Client: The target is a PRD domain-containing protein from Collinsella: MFSALELKSRCDAAADASEEELAEYEAVSKRYEQLALPHMDDQSDLMFSNHVFCLIRRIGSGEYVDEMPEEFFSEVSRPARDGAYDLLSNLFAAHGEEPNSTEVLMLATHLEVAMQLTK

The starting nanobody, numbered sequentially, is: QVQLVESGGGLVQAGDSLRLSCAASGRTFSTAIMGWFRQALGKEREFVAVIHVYVDIIYYTDSVKGRFTISRDNAKNTVYLQMNSLKPEDTAVYYCARTDRLIIRNLRDADEYDYWGQGTQVTVSS

Computed backbone of the complex, before any changes:
Amino acid sequence: MFSALELKSRCDAAADASEEELAEYEAVSKRYEQLALPHMDDQSDLMFSNHVFCLIRRIGSGEYVDEMPEEFFSEVSRPARDGAYDLLSNLFAAHGEEPNSTEVLMLATHLEVAMQLTK
Amino acid sequence: QVQLVESGGGLVQAGDSLRLSCAASGRTFSTAIMGWFRQALGKEREFVAVIHVYVDIIYYTDSVKGRFTISRDNAKNTVYLQMNSLKPEDTAVYYCARTDRLIIRNLRDADEYDYWGQGTQVTVSS
Repeated sequence: MFSALELKSRCDAAADASEEELAEYEAVSKRYEQLALPHMDDQSDLMFSNHVFCLIRRIGSGEYVDEMPEEFFSEVSRPARDGAYDLLSNLFAAHGEEPNSTEVLMLATHLEVAMQLTK
Repeated sequence: QVQLVESGGGLVQAGDSLRLSCAASGRTFSTAIMGWFRQALGKEREFVAVIHVYVDIIYYTDSVKGRFTISRDNAKNTVYLQMNSLKPEDTAVYYCARTDRLIIRNLRDADEYDYWGQGTQVTVSS
């Protein structure tokens, strides 16, 4: 994942990020390293980092993504779903919540696609 | 039933711009993987660009990076290919492709896509 500094310079959505949003993002970025999740190429890192920032913004605004049909959850591997869940657990806990299953699926999809592209 | 309708092709001069559109039918557009492929006369169909709509994952073939931009409009169930700084080697029939699977083995592989448009001709003269 990008650092908060790289995010702000590379991602237009983050240009007006608050200090709180950047602090939450940086915590997720550090968690990514701690979990030893896969190294991503620059393009995948950019898209993943932007997605995490937009998620933080959605949590802050109380906006929710629509629920996904169960069959889509089975398309994404268990390691990718577990990795995404673990990455997001502290972020959601800071807002008094468990990780939203659809948000976990979205992030796991990013991980799965990035892992398949490095093969 | 998914149907894909391309538009926006034409004859232009080198350095010009064109915008291709692919209107897709169906309720699941927000989870689709949508791609652009092209086939020049006497050549194999080649990957140009893809968008994974659910997660906004975007990739381009190297020869079009910085010149072409794929985008989407969920309200219109449409993907676009903005083609700038067109070159004669961009001359081809451009095809829109779609799959409704969330995960495919290779976003760049034409065999991964289930639905195809009829194509739109792009001709770039020098």

Consultant: Every structure and binding effect here is computed, with nothing measured experimentally.

Client: What does V55T+I58L+N106R do?

Consultant: In the binder's CDR2, Val55 packs against target Met106, Thr109 and His110, while Ile58 grazes target Gln43 and Met47. CDR3's Asn106 has no stable contact. Predicted binding is weaker, with no reliable pose. Threonine's hydroxyl may suit valine's snug site poorly, though any swap could contribute.

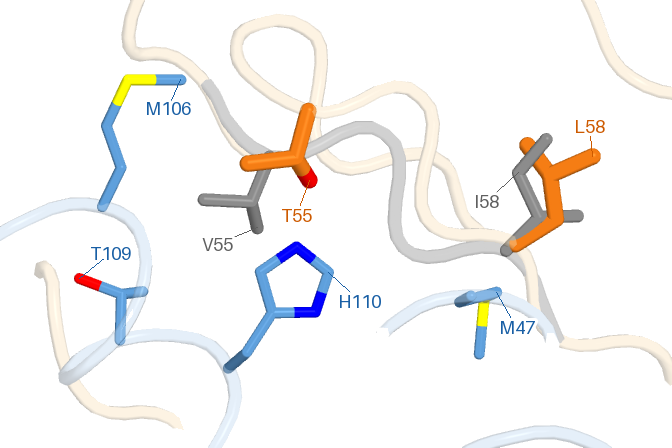
V55T and I58L overlaid on the earlier pose near target Met47, Met106, Thr109 and His110, with old side chains gray, new ones orange and target residues blue. These views use one predicted model apiece and draw its polar contacts as dashes; some don't hold up in repeat predictions, and the text doesn't count them.

Client: And Y54V+V55I+R105S?

Consultant: Tyr54, beside Val55, lies against target Met68, Leu105 and Met106; CDR3's Arg105 brushes target Gln116. This mutant is predicted to bind more weakly. The pose shifts, Val54 meets target Phe73, Met106 and Thr109, and Ile55 loses Met106. Valine probably cannot fill the ring's space.

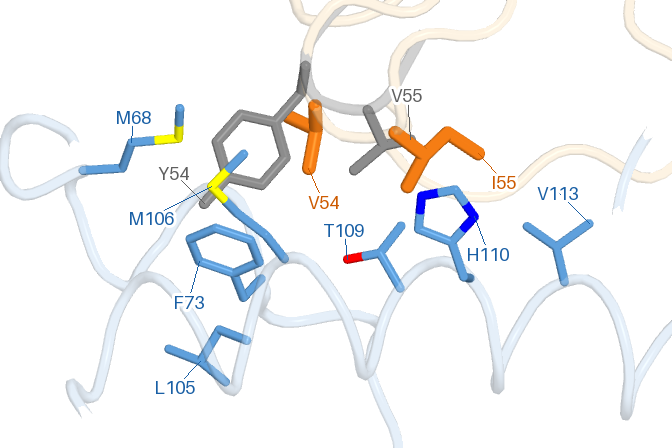
Y54V and V55I among target Met68, Phe73, Met106, Thr109 and His110.

Client: What about V53L?

Consultant: Val53 in CDR2 has no lasting target contact. Predicted binding is stronger, so V53L enters the baseline. Leu53 makes no steady contact either, but Tyr54 gains target Thr109 and Ile104 gains a backbone hydrogen bond to target Gln116, while some other packing goes. Leucine may act indirectly by adjusting the loops.

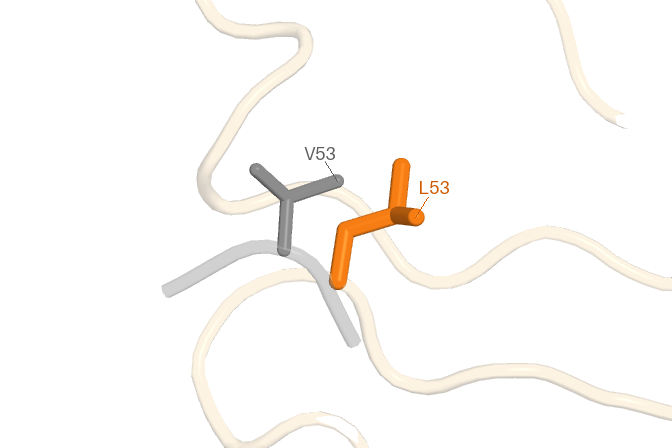
V53L, with no target residue close enough to draw.

Client: How does V55E+I58S+I104V fare?

Consultant: Val55 rests on target Thr109 and His110. Ile58 and Ile104 make backbone hydrogen bonds to target Gln43 and Gln116, respectively. The swaps weaken predicted binding. In a shifted pose, Glu55 hydrogen-bonds to target His51 and His110, but both backbone bonds vanish. The new polar contacts apparently don't repay the disruption.

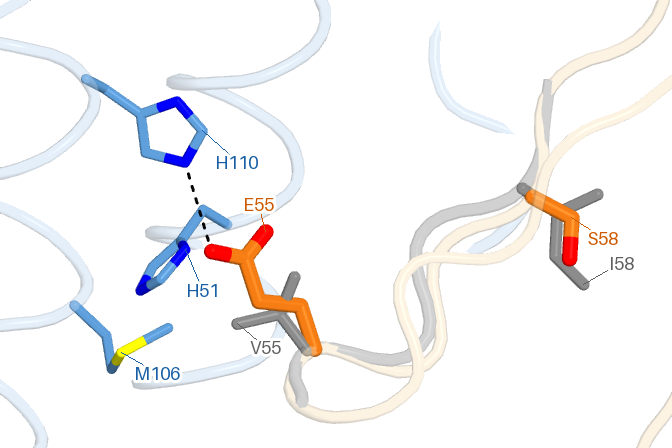
V55E and I58S near target His51, Met106 and His110, with the old binder overlaid on the new pose.

Client: Y54L+R101Y+L102E?

Consultant: Tyr54 covers target Met68, Met106 and Thr109. In CDR3, Arg101 skims target Glu75, while Leu102 packs against target Phe72 and Thr109 and bonds to Glu75 through its backbone. Predicted binding is much weaker, and no dependable pose emerges. One plausible cause is putting an acid on a greasy patch beside another acid.

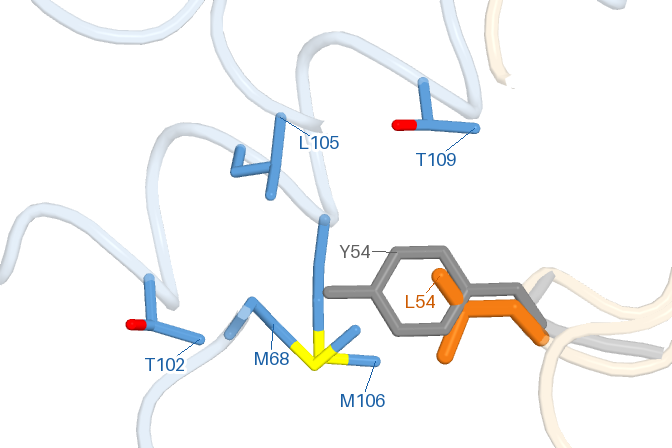
Y54L overlaid on the earlier pose near target Met68, Met106 and Thr109.

Client: What happens with D56L+I103H+L107W?

Consultant: CDR2's Asp56 grazes target Gln43 and Met47. In CDR3, Ile103 packs against target Val76 and Glu112, with a backbone bond to Glu75, and Leu107 touches target Leu117. Binding is predicted to be far weaker, with the pose uncertain. Rigid rings may not fit where these aliphatic side chains sit.

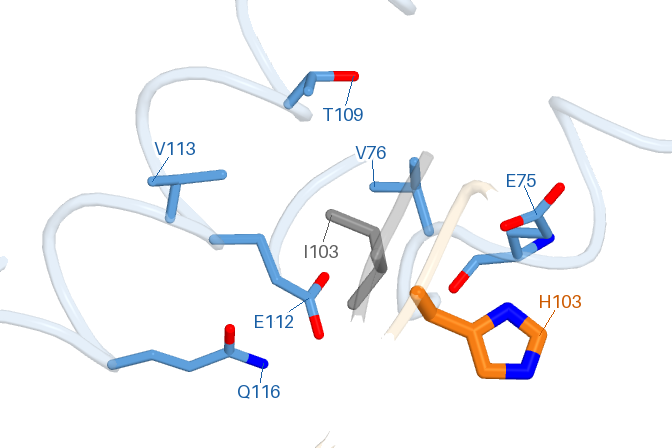
I103H overlaid on the earlier pose near target Glu75, Val76 and Glu112.

Client: And Y54Q+R101E+L102K?

Consultant: Tyr54 and Leu102 cover the target's hydrophobic Met68 and Phe72, with Arg101 near target Glu75. Predicted binding weakens sharply, leaving no trustworthy pose. Polar replacements likely sacrifice that packing, and Glu101 could repel Glu75.

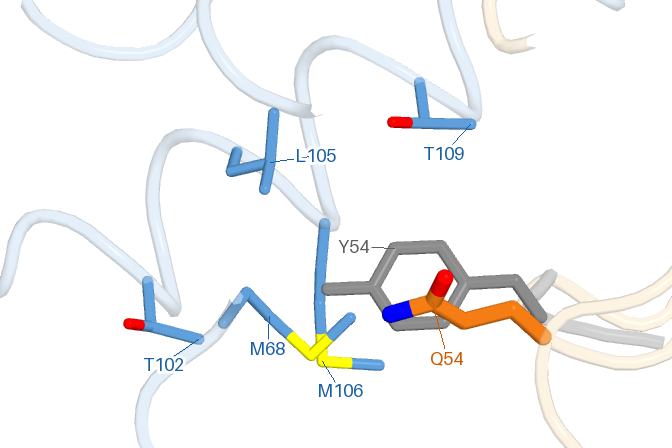
Y54Q overlaid on the earlier pose near target Met68, Met106 and Thr109.

Client: Does T99S matter?

Consultant: Thr99 in CDR3 has no steady target contact. Predicted binding is essentially unchanged, so the baseline keeps threonine. Ser99 also stays off the target, although Arg101 and Leu102 gain some packing. The lost methyl group seems dispensable.

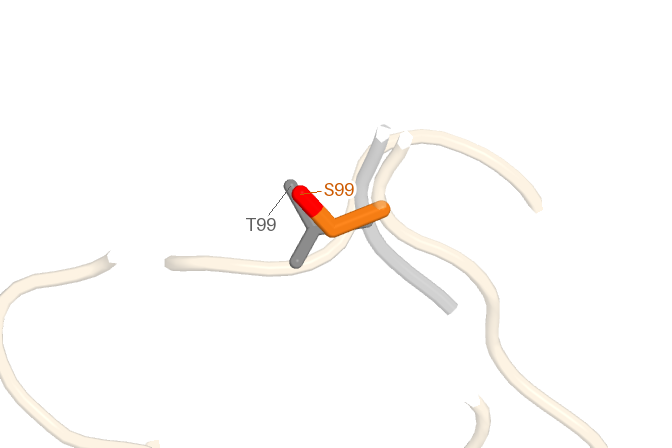
T99S, with no target residue close enough to draw.

Client: What of I58V+Y59V+R105H?

Consultant: Ile58 has its backbone bond to target Gln43, CDR2's Tyr59 leans on target Leu117, and Arg105 brushes target Gln116. Predicted binding is much stronger, and all three swaps join the baseline. Val58 keeps the bond, Val59 only grazes Leu117, and His105 still brushes Gln116. Ile57 gains target Gln43 and Ser44, while Leu107 loses Leu117. Smaller side chains may let CDR2 settle closer, but no swap can be credited individually.

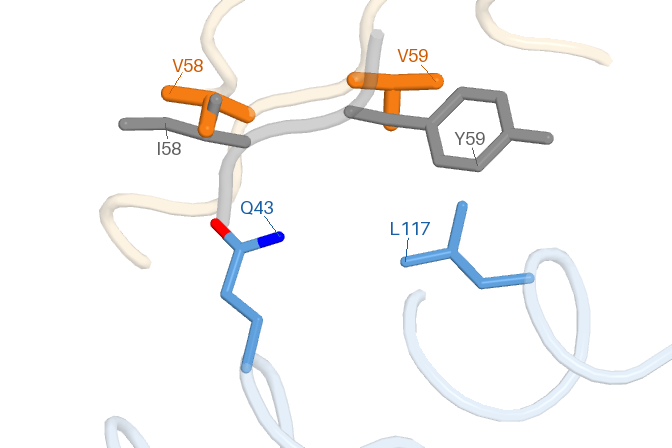
Y59V and I58V beside target Gln43 and Leu117.

Client: And N106R by itself?

Consultant: The binder's Asn106 holds no stable contact with the target. With arginine, predicted binding is weaker. Arg106 finds no partner either, so the contacts don't explain it.

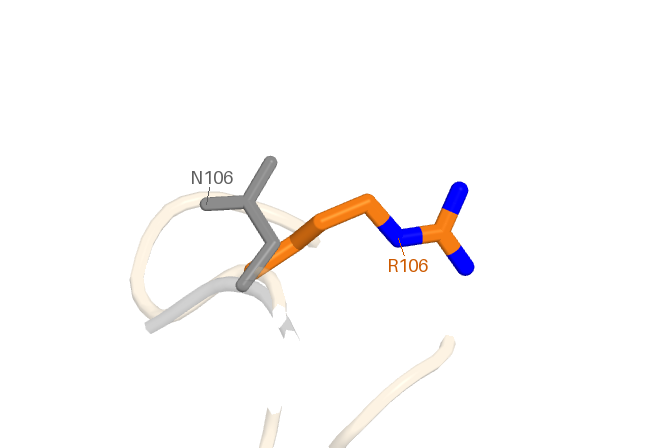
N106R, with no target residue close enough to draw.

Client: How about I57N+R101G+L102F?

Consultant: Ile57 nestles among target Gln43, Ser44, Met47 and Val113. Arg101 skims target Glu75, and Leu102 packs against target Phe72, Leu105 and Thr109. The prediction is much weaker binding, without a credible pose. Asparagine may forfeit hydrophobic packing, glycine loosen CDR3, or phenylalanine crowd leucine's site.

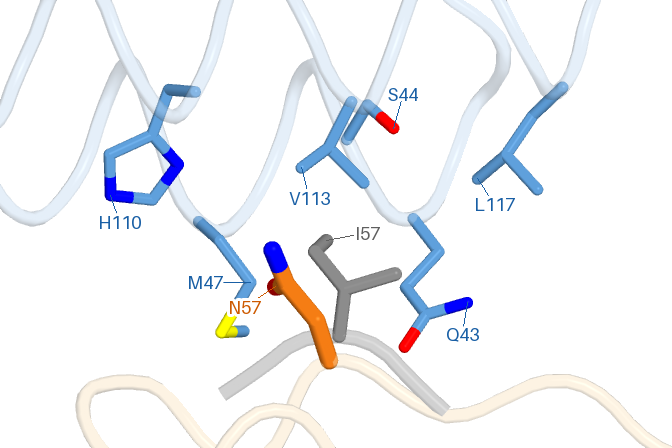
I57N overlaid on the earlier pose near target Gln43, Ser44, Met47 and Val113.

Client: Y54H+I57R+V59T?

Consultant: Tyr54 sits on target Met68, Met106 and Thr109, Ile57 against target Met47 and its neighbours, and Val59 just reaches target Leu117. Predicted binding is far weaker. Arg57 forms a salt bridge with target Asp41 and hydrogen bonds to Gln43 and Ser44, but leaves Met47. His54 loses target Met68, and CDR1's Thr31 loses both Met68 and Phe72. Lost hydrophobic packing probably outweighs the exposed polar bonds.

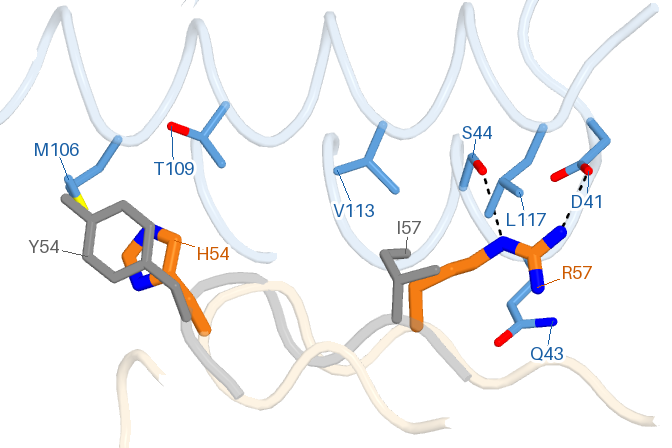
I57R and Y54H near target Asp41, Gln43, Ser44, Met106 and Thr109.

Client: What does H105L change?

Consultant: His105 makes only glancing contact with target Gln116. Leucine gives weaker predicted binding. Its contact is just as light, leaving the difference unexplained.

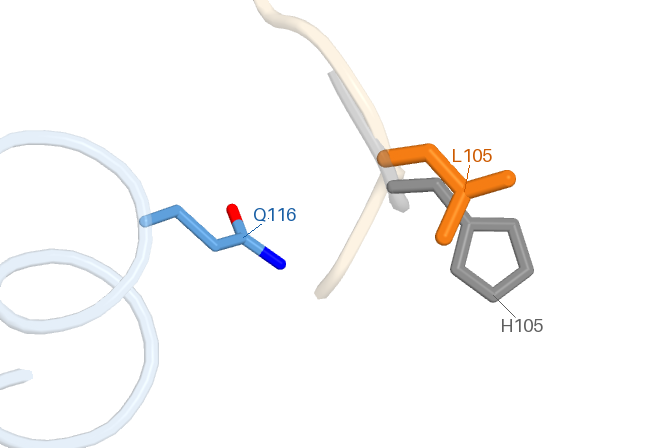
H105L beside target Gln116.

Client: And Y54R alone?

Consultant: Tyr54's ring lies across target Met68, Met106 and Thr109. Predicted binding becomes much weaker, and the pose is unresolved. In this baseline, a flexible, charged side chain apparently cannot replace the ring.

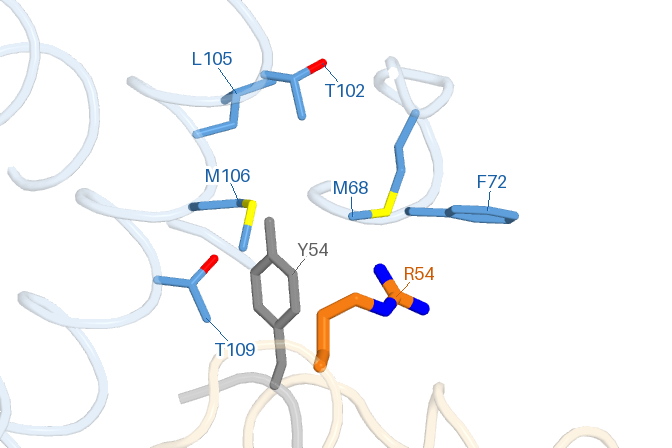
Y54R near target Met68, Met106 and Thr109.

Client: What about F29D+H52L+Y54R?

Consultant: CDR1's Phe29 has no steady target contact, CDR2's His52 grazes target Thr109 and Val113, and Tyr54 covers the target's methionine patch. This mutant has stronger predicted binding and becomes the baseline. Arg54 hydrogen-bonds to the backbone of target Asp66 and packs against Met68. Val55 trades target His110 for Met106, while Ile57 moves from target Gln43 and Ser44 to Thr109 and His110. Asp29 and Leu52 add no contacts, but given Y54R's result alone, one or both probably reshape the loops to accommodate arginine.

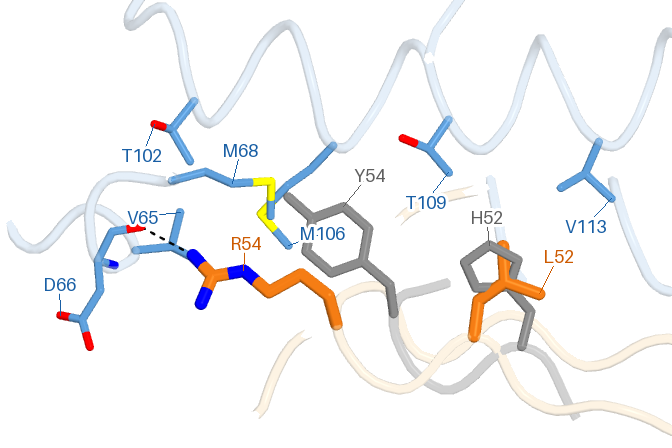
Y54R and H52L near target Asp66, Met68, Thr109 and Val113.

Client: And I104R?

Consultant: Ile104 bonds to target Gln116 through its backbone. Predicted binding comes out weaker. Arg104 keeps that bond and adds a salt bridge to target Glu75, but Arg101 loses its packing there, Arg54 loses target Asp66, and Leu102 loses target Met68. The two CDR3 arginines may compete for one acid.

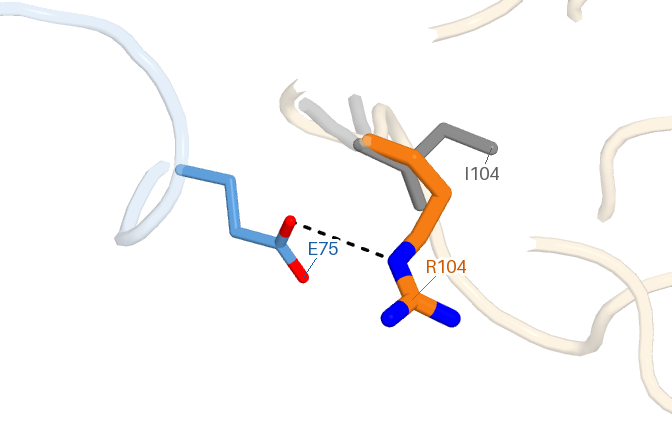
I104R beside target Glu75.

Client: Which design is best overall?

Consultant: The one carrying F29D+H52L+V53L+Y54R+I58V+Y59V+R105H. Its predicted binding is much stronger than the start's, with a confidently modelled interface: QVQLVESGGGLVQAGDSLRLSCAASGRTDSTAIMGWFRQALGKEREFVAVILLRVDIVVYTDSVKGRFTISRDNAKNTVYLQMNSLKPEDTAVYYCARTDRLIIHNLRDADEYDYWGQGTQVTVSS

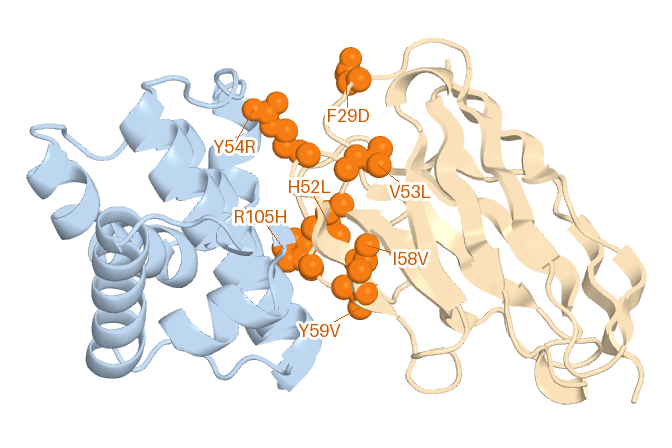
The final complex, with target pale blue, binder pale orange and side chains that differ from the start as orange spheres.

Client: What does this target want from a binder?

Consultant: The predictions favor aliphatic side chains against its helices. Val55 covers target Met106 and Thr109, and Ile57 covers target Met47, Thr109, His110 and Val113. Leu102 packs against target Met68, Phe72, Leu105 and Thr109, with Ile103 on target Val76 and Glu112. CDR3 adds backbone hydrogen bonds to target Glu75 and Gln116, plus Arg101's salt bridge to Glu75.

Position 54 favors tyrosine, or arginine when F29D+H52L accompanies it. Away from the main contacts, the predictions prefer Leu53, Asn106 and the combination of Val58, Val59 and His105.

They disfavor arginine at binder positions 104 and 106, and leucine at 105. Polar or ring-bearing replacements at 55, 57, 102 and 103 also look risky, although they appear only alongside other swaps. Avoid trading established packing for a new salt bridge.